The target is a YCII-related domain-containing protein from a Chloroflexota bacterium.

Target sequence: MTTASDPVEAETNQYIYHFAPVRDGFDPESMTPQEVAAAEHHYAYLKAATERGQVLLAGRSLDGDGPALVIIEAESADAARGFMENDPFVAEGVMRASLHPFRAALVRAAD

Starting nanobody, numbered sequentially along the chain: DVQLQASGGGSVQAGGSLRLSCVASQNIDRFKSMGWYRQVPGSQRERVALITKAGTDYAGSVEGRFTISRDNAKNSIYLQMNNLKPEDSAVYYCRAFEDGEYWGQGTQVTVSS

Predicted starting complex, target first:
Amino acid sequence: MTTASDPVEAETNQYIYHFAPVRDGFDPESMTPQEVAAAEHHYAYLKAATERGQVLLAGRSLDGDGPALVIIEAESADAARGFMENDPFVAEGVMRASLHPFRAALVRAAD
Amino acid sequence: DVQLQASGGGSVQAGGSLRLSCVASQNIDRFKSMGWYRQVPGSQRERVALITKAGTDYAGSVEGRFTISRDNAKNSIYLQMNNLKPEDSAVYYCRAFEDGEYWGQGTQVTVSS
Repeated sequence: MTTASDPVEAETNQYIYHFAPVRDGFDPESMTPQEVAAAEHHYAYLKAATERGQVLLAGRSLDGDGPALVIIEAESADAARGFMENDPFVAEGVMRASLHPFRAALVRAAD
Repeated sequence: DVQLQASGGGSVQAGGSLRLSCVASQNIDRFKSMGWYRQVPGSQRERVALITKAGTDYAGSVEGRFTISRDNAKNSIYLQMNNLKPEDSAVYYCRAFEDGEYWGQGTQVTVSS
């Protein structure tokens, strides 16, 4: 199902990516030192990107089952994929991530 | 807000030992990790030791000489530093990480030849 006009192929400047752990025994309440190191690098990566306005929102579910996700602006799907692949959670092999074109339909007013 | 208070620094001769302590103002179970970092003037802070609920990790330069431990009842972590060398001289900082980082005040360690 790779024909033209799929929504994934639509042009946008917003993208979402979300994570799944690589390790079968991954437990967010008991991360290994290597997993925590990647989490620290990931936080710094996203904090810097948030400060320059590239990350619109980054967050995680606190119950161990729900998603962790990052919403970004990028000039193209290729740029967005590069950003995702450079995320230390992905680059250091702790998480897999899936990238999707995204549209923020509603956002609370900044005040 | 998390407060971290580090103590136990001082001056020792090479080959000596020191034990650093860091007391948190909150239950340390909330943190994904805690650790010890050190900094000499003009350099970036470097990680010395890290402790999580699942294990510990050490910089190669201190492996076998330093031991990090935690005491949840006292909301504290410790760094036992043995066989100290002049290159271990630095300001040592306690750090905690959850979804952001918290730093304690530094404690000076000075190792003389």

All structures and binding effects here were computed, and only experiments could confirm them.

## Mutant 1: E101→Y

The first change, E101→Y, replaced a glutamate in the binder's CDR3 that had no steady contact with the target. The mutant was predicted to bind better than the starting design and became the current lead. Y101 lay against E40 and Y43 on a target helix. An aromatic ring probably suited this spot because it could cover their side chains without bringing a negative charge near target E40.

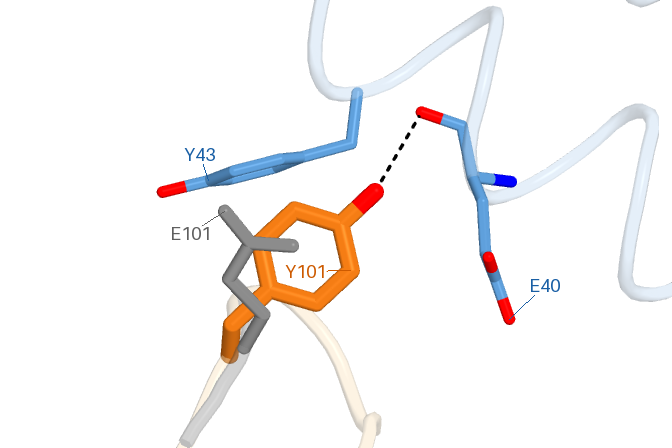
E101→Y beside target E40 and Y43, with the old side chain in gray, the new one in orange and target residues in blue. The close-ups each come from a single predicted structure, whose polar contacts are dashed; the text counts only contacts that most of the models share.

## Mutant 2: A54→S, G55→K

A54→S and G55→K altered neighbors in CDR2, where A54 rested on target T32 and G55 grazed target P33. Placed in the current lead, they shifted predicted binding sharply for the worse. No reliable binding geometry emerged. Lysine may have crowded the loop or restricted a backbone that needed glycine's freedom, but its effect could not be separated from the serine's.

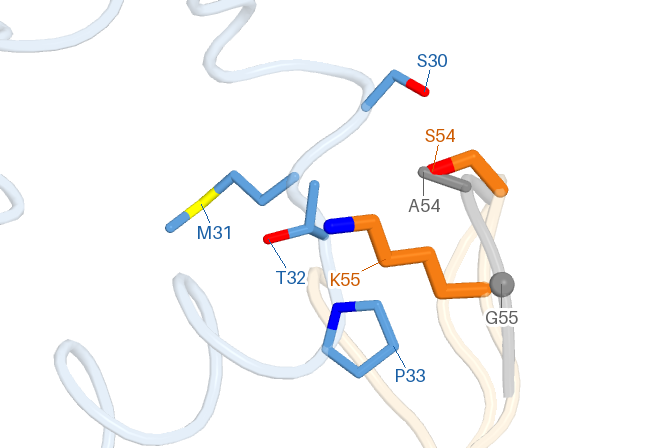
A54→S and G55→K overlaid on the earlier design's pose, near target S30, M31, T32 and P33.

## Mutant 3: D57→Q

In the current lead, D57 of CDR2 only brushed target P33. D57→Q was modeled, and it appeared to impair binding severely. The mutant could not be placed on the target with confidence. So light a contact did not explain the loss, though the short, charged aspartate may have helped shape the loop.

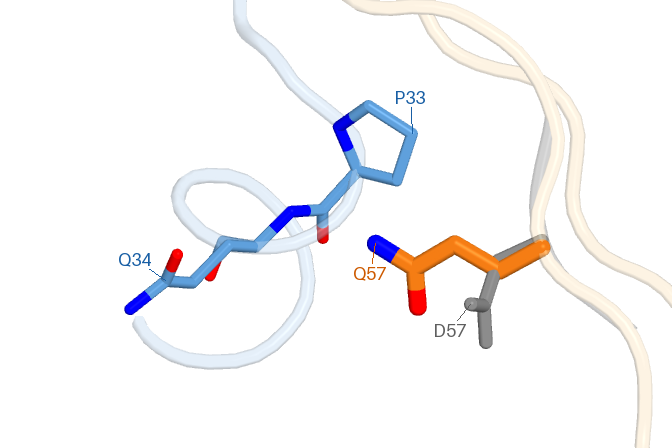
D57→Q overlaid on the earlier design's pose, near target P33 and Q34.

## Mutant 4: D57→Y

D57→Y put an aromatic ring at the same position, on the edge of target P33. With this change, the binder was expected to bind far worse, and its position on the target became uncertain. Tyrosine often stacks well on proline, but both replacements for D57 were larger and uncharged, suggesting that aspartate's size or charge mattered more.

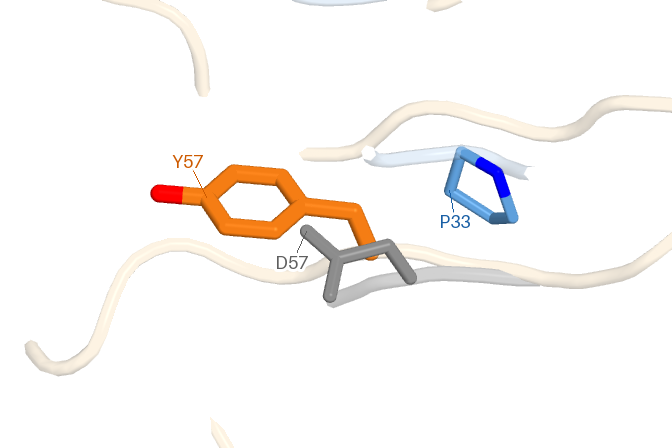
D57→Y beside target P33.

## Mutant 5: F97→W

F97→W enlarged a CDR3 ring that sat against A39, E40 and Y43 of the target helix. The mutant performed far worse than the current lead in the prediction, which gave no dependable complex. Phenylalanine probably fitted this surface closely, leaving little room for tryptophan's wider ring system. Keeping a residue aromatic did not make the change harmless.

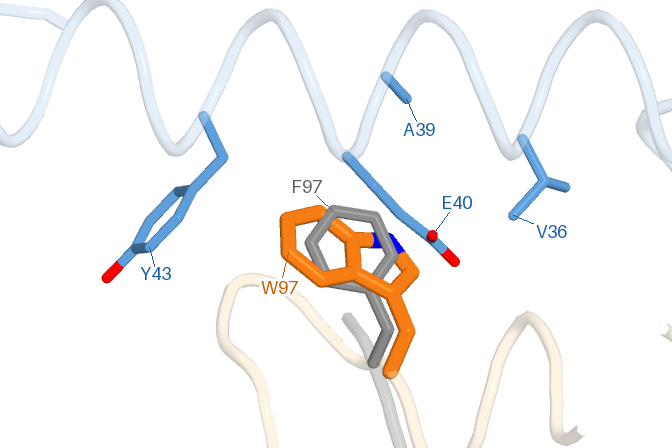
F97→W among target V36, A39, E40 and Y43.

## Mutant 6: A54→Y, E98→D, Y101→E

This mutant combined A54→Y, E98→D and Y101→E. In the current lead, A54 touched target T32, E98 formed a salt bridge with target R60, and Y101 covered target E40 and Y43. Together the changes moved computed binding strongly in the unfavorable direction, and no convincing pose remained. Restoring E101 undid the earlier gain, but the starting design had docked with that residue. The bulky Y54 or the shorter D98 therefore probably contributed as well.

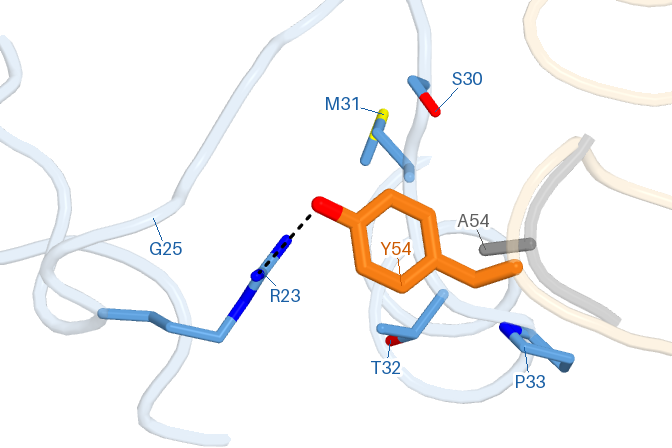
A54→Y near target R23, S30, M31, T32 and P33.

## Mutant 7: S33→A

S33→A removed a hydroxyl from a CDR1 residue that leaned on target V36. In the model, it appeared to leave binding essentially unaffected, so the current lead kept serine. A33 still touched target V36, and binder F97 now reached that valine too. A small side chain seemed sufficient here, with or without the hydroxyl.

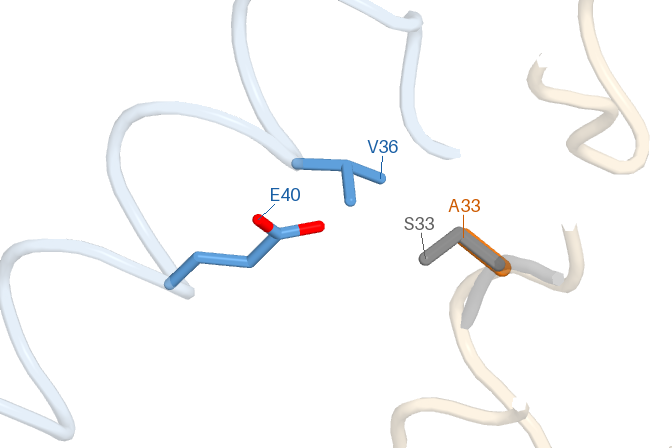
S33→A near target V36 and E40.

## Mutant 8: R30→E, K32→F, E98→G

R30→E and K32→F in CDR1 came with E98→G in CDR3. Binder R30 had no lasting target contact, K32 touched target M31 while lying near the like charge of target R60, and E98 paired with that arginine. With these changes made, the binder was predicted to bind worse, and the current lead stood.

F32 lay against target M31 and R60, while E30 and G98 made no steady contact. Binder D99 also stopped resting against target R60. Removing the lysine should have eased repulsion, but a looser CDR3 grip on the arginine may have outweighed that benefit.

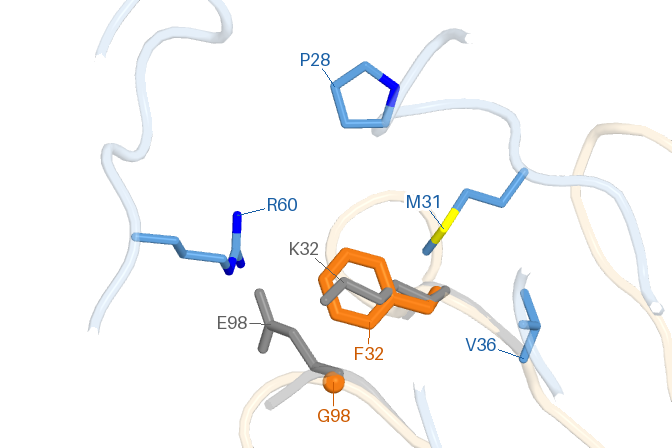
K32→F and E98→G near target P28, M31, V36 and R60.

## Mutant 9: G100→F

G100→F added a large ring at a CDR3 position that just skimmed target Y43. The mutant's predicted binding fell far below that of the current lead, with no well-defined placement on the target. A nearby tyrosine offered a possible stacking partner, but the loop may have needed glycine, which can adopt backbone angles that strain other residues.

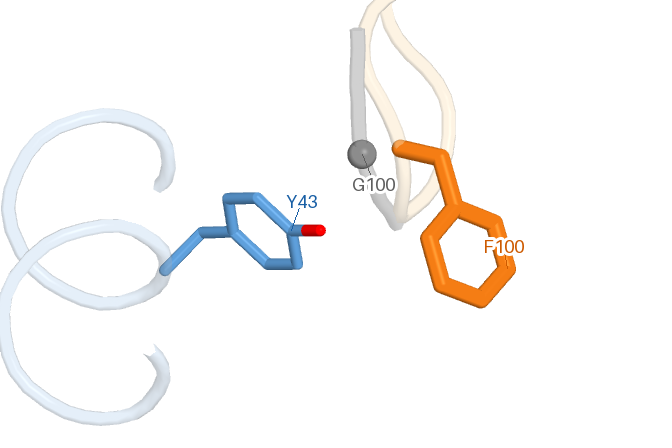
G100→F beside target Y43.

## Mutant 10: G100→L

G100→L put a branched aliphatic side chain at the same site next to target Y43. In the current lead, it produced a large unfavorable shift in predicted binding and left the pose unresolved. Since leucine fared like phenylalanine, the likely problem was added bulk or lost backbone flexibility, whatever the side chain's shape.

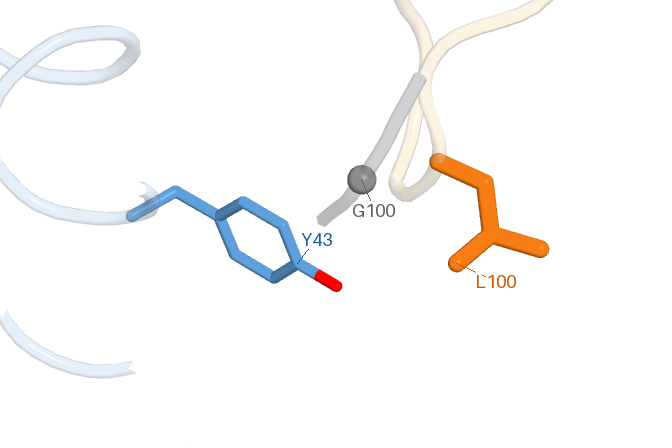
G100→L beside target Y43.

## Mutant 11: L50→I, R95→F

L50→I altered a CDR2 residue resting on target P33, and R95→F removed a CDR3 salt bridge to target E40. Modeled together, they appeared to leave binding about where it was, and neither was kept. I50 lightly touched target P33, V36 and E40, and F95 only grazed E40. Meanwhile, R47 of the binder's framework formed a salt bridge with target E40, which may have compensated for the missing arginine.

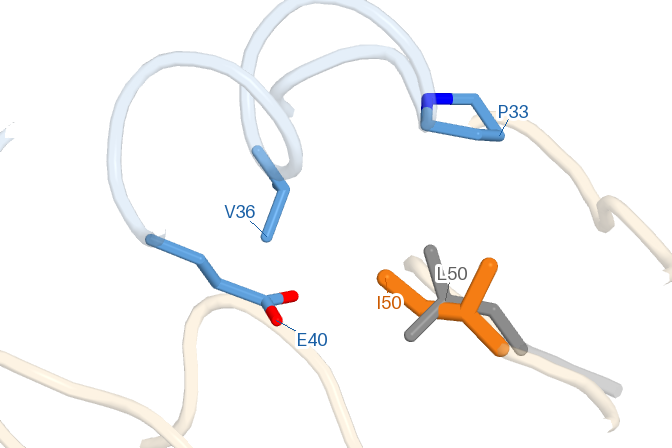
L50→I near target P33, V36 and E40.

## Mutant 12: L50→M

L50→M replaced the leucine on target P33 with a longer, unbranched side chain. With this change, the binder was expected to bind better, and the mutant became the current lead. M50 kept the contact with target P33 and extended to V36, while binder R47 again paired with target E40. Flexible methionine probably settled onto this nonpolar patch more fully than branched leucine or isoleucine could.

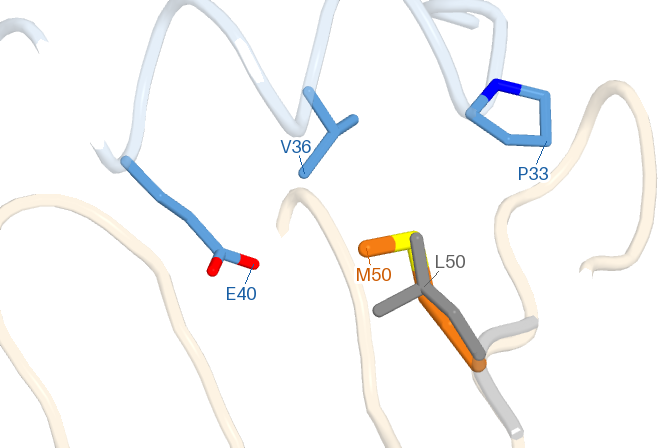
L50→M near target P33, V36 and E40.

## Mutant 13: D99→Y, G100→R

D99→Y and G100→R changed adjacent CDR3 residues. D99 lay against target R60 and formed a salt bridge with it, while G100 brushed target Y43. The mutant was computed to perform far worse than the current lead, and no trustworthy complex resulted. Losing the charge pair may have hurt, but replacing G100 had already been damaging by itself, so the role of D99 remained unclear.

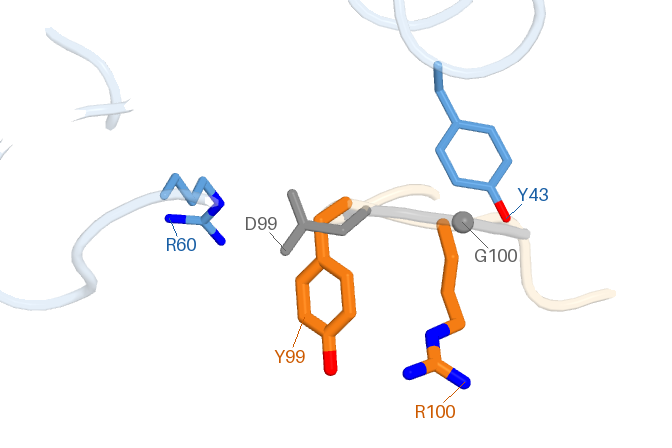
D99→Y and G100→R near target Y43 and R60.

## Mutant 14: A54→L

A54→L enlarged the CDR2 alanine that touched target T32. Placed alone in the current lead, it shifted predicted binding heavily for the worse, and the model found no credible docking arrangement. Leucine may have been hard to accommodate against the target loop in this particular design, although the contacts did not establish a cause.

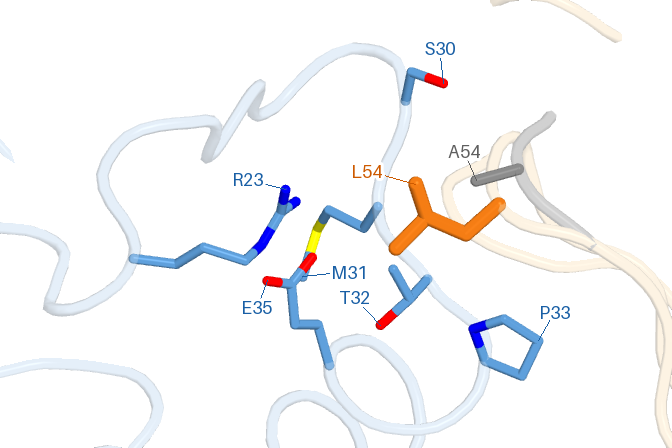
A54→L overlaid on the earlier design's pose, near target R23, S30, M31, T32 and P33.

## Mutant 15: F97→R, E98→A

F97→R replaced the ring lying on target A39, E40 and Y43, and E98→A removed a salt bridge to target R60. The pair appeared to impair modeled binding greatly, leaving the binder's placement in doubt. Arginine could in principle have paired with target E40, but it would have been a poor substitute for a compact nonpolar ring. That reading agreed with F97→W, though the loss of E98 may also have contributed.

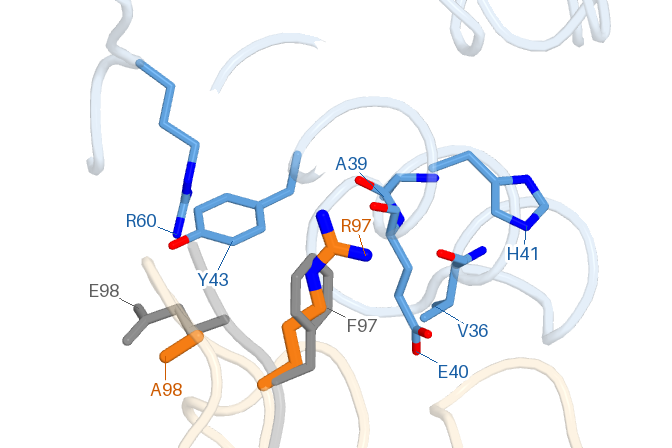
F97→R and E98→A overlaid on the earlier design's pose, near target A39, E40, Y43 and R60.

## Mutant 16: K53→N, G55→F, T56→V

K53→N, G55→F and T56→V all fell in CDR2. K53 touched target S30 and engaged target E29 through both a salt bridge and a backbone hydrogen bond, while G55 and T56 skimmed target P33. With these changes, the binder was predicted to bind much worse, and no clear pose emerged. Losing the lysine's polar contacts or replacing the glycine could each have been responsible. Both mutants that replaced G55 fared badly, but neither isolated it.

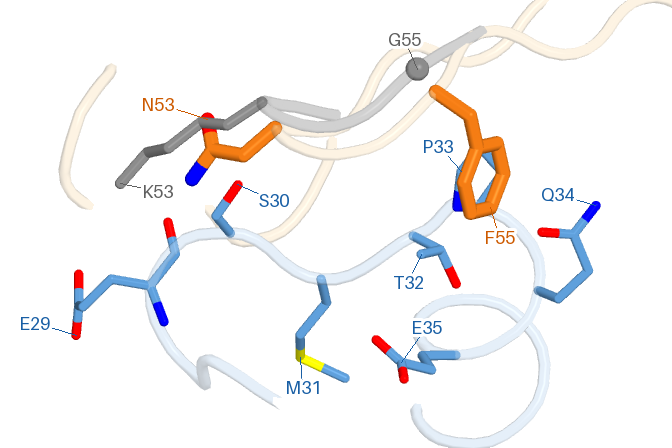
G55→F and K53→N overlaid on the earlier design's pose, near target E29, S30, M31, T32 and P33.

## Mutant 17: D29→S, A54→L, R95→G

D29→S, A54→L and R95→G changed one position in each CDR. Binder D29 grazed target E29, A54 rested on target T32, and R95 formed a salt bridge with target E40. The mutant was predicted to outperform the current lead and took its place, carrying all three changes forward.

L54 spread across target S30, M31 and T32, while S29 and G95 had no steady target contacts. Binder Y101 gained a hydrogen bond to target E40, and binder K53 lost its salt bridge to target E29. Because A54→L alone had been so damaging, its effect evidently depended on the accompanying changes. Removing the bulky R95, or the acid near target E29, may have let the binder settle in a way that made room for leucine.

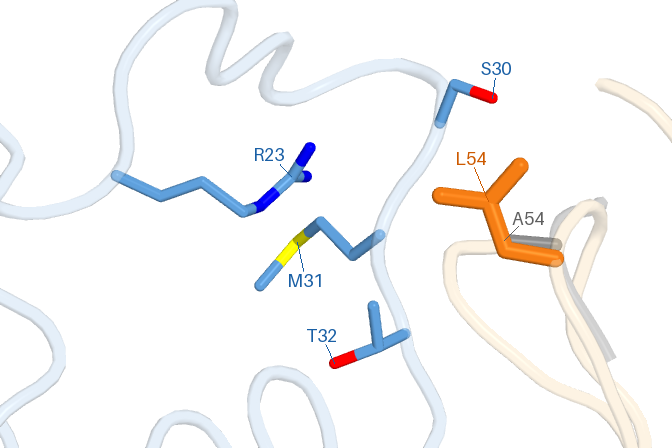
A54→L near target R23, S30, M31 and T32.

## Mutant 18: S33→F, D99→E

S33→F enlarged the small residue against target V36, and D99→E lengthened the acid paired with target R60. Introduced into the current lead, they caused a large drop in predicted binding, and the complex could no longer be modeled reliably. Position 33 of the binder had tolerated alanine, but a ring may have been too big. Glutamate kept the charge of D99 yet may have misplaced it, and the two effects could not be separated.

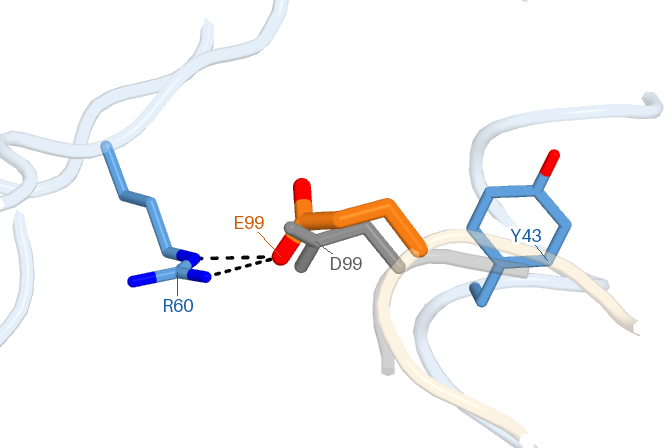
D99→E near target Y43 and R60.

## Mutant 19: K32→M, E98→S

K32→M replaced a lysine that touched target M31 and V36 and lay close to the positive charge of target R60. E98→S removed a salt bridge to that same arginine. Modeled together, the changes appeared to enhance binding, and the mutant became the current lead.

M32 rested against target M31 and R60, S98 only brushed the arginine, and binder D99 kept both its close contact and its salt bridge there. Methionine probably preserved lysine's reach without its repulsion, which may have made E98 less necessary. Mutant 8 had removed the same charges with a poorer result, so the particular replacements, the preserved D99 contact or the rest of the design likely mattered too.

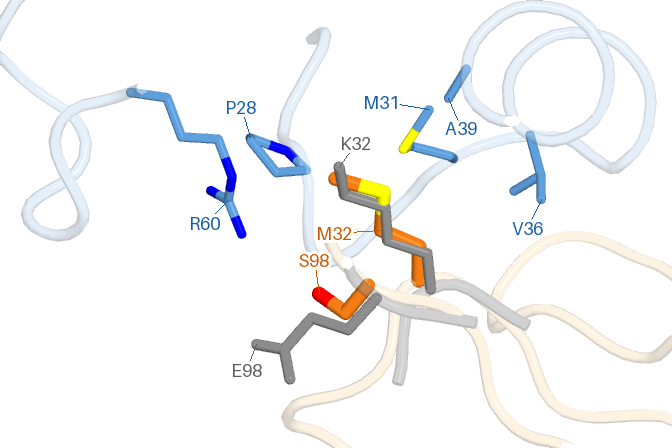
K32→M and E98→S near target P28, M31, V36, A39 and R60.

## What the target wants from a binder

The best design was mutant 19, which carried D29→S, K32→M, L50→M, A54→L, R95→G, E98→S and E101→Y. It had a confidently modeled interface and was predicted to bind far better than the starting nanobody.

Final sequence: DVQLQASGGGSVQAGGSLRLSCVASQNISRFMSMGWYRQVPGSQRERVAMITKLGTDYAGSVEGRFTISRDNAKNSIYLQMNNLKPEDSAVYYCGAFSDGYYWGQGTQVTVSS

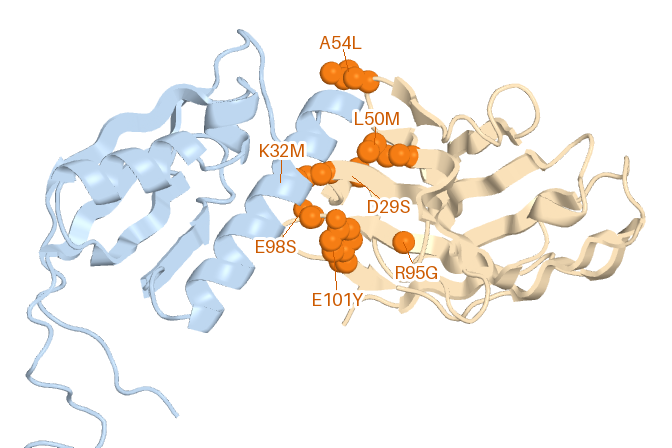
The whole final complex, with the target in pale blue, the binder in pale orange and side chains that differ from the start as orange spheres.

On the target helix bearing A39, E40 and Y43, the predictions favored aromatic side chains: phenylalanine at binder position 97 and tyrosine at 101. Target E40 took a hydrogen bond from Y101 and a salt bridge from framework R47, and the binder could do without R95.

Around target P33 and V36, they favored a flexible, nonpolar methionine at binder position 50 and a small residue at 33. Binder T52, never varied, touched the same patch and hydrogen-bonded to the backbone of target M31. Binder K53 and L54 covered the target loop from S30 to T32, but leucine was favored only alongside D29→S and R95→G. Near target R60, the preferred arrangement kept binder D99 as the charge partner, with uncharged methionine at 32 and serine at 98, a pair tested only together.

The clearest things to avoid were enlarging binder F97 and replacing D57 or G100, since each sharply reduced predicted binding by itself. Replacing binder G55 or D99, or adding bulk at binder position 33, also looked risky, though only in combinations. Overall, the predictions favored extending contact over the target's helix and loop while preserving small binder residues that seemed to shape the CDRs, even where those residues hardly touched the target.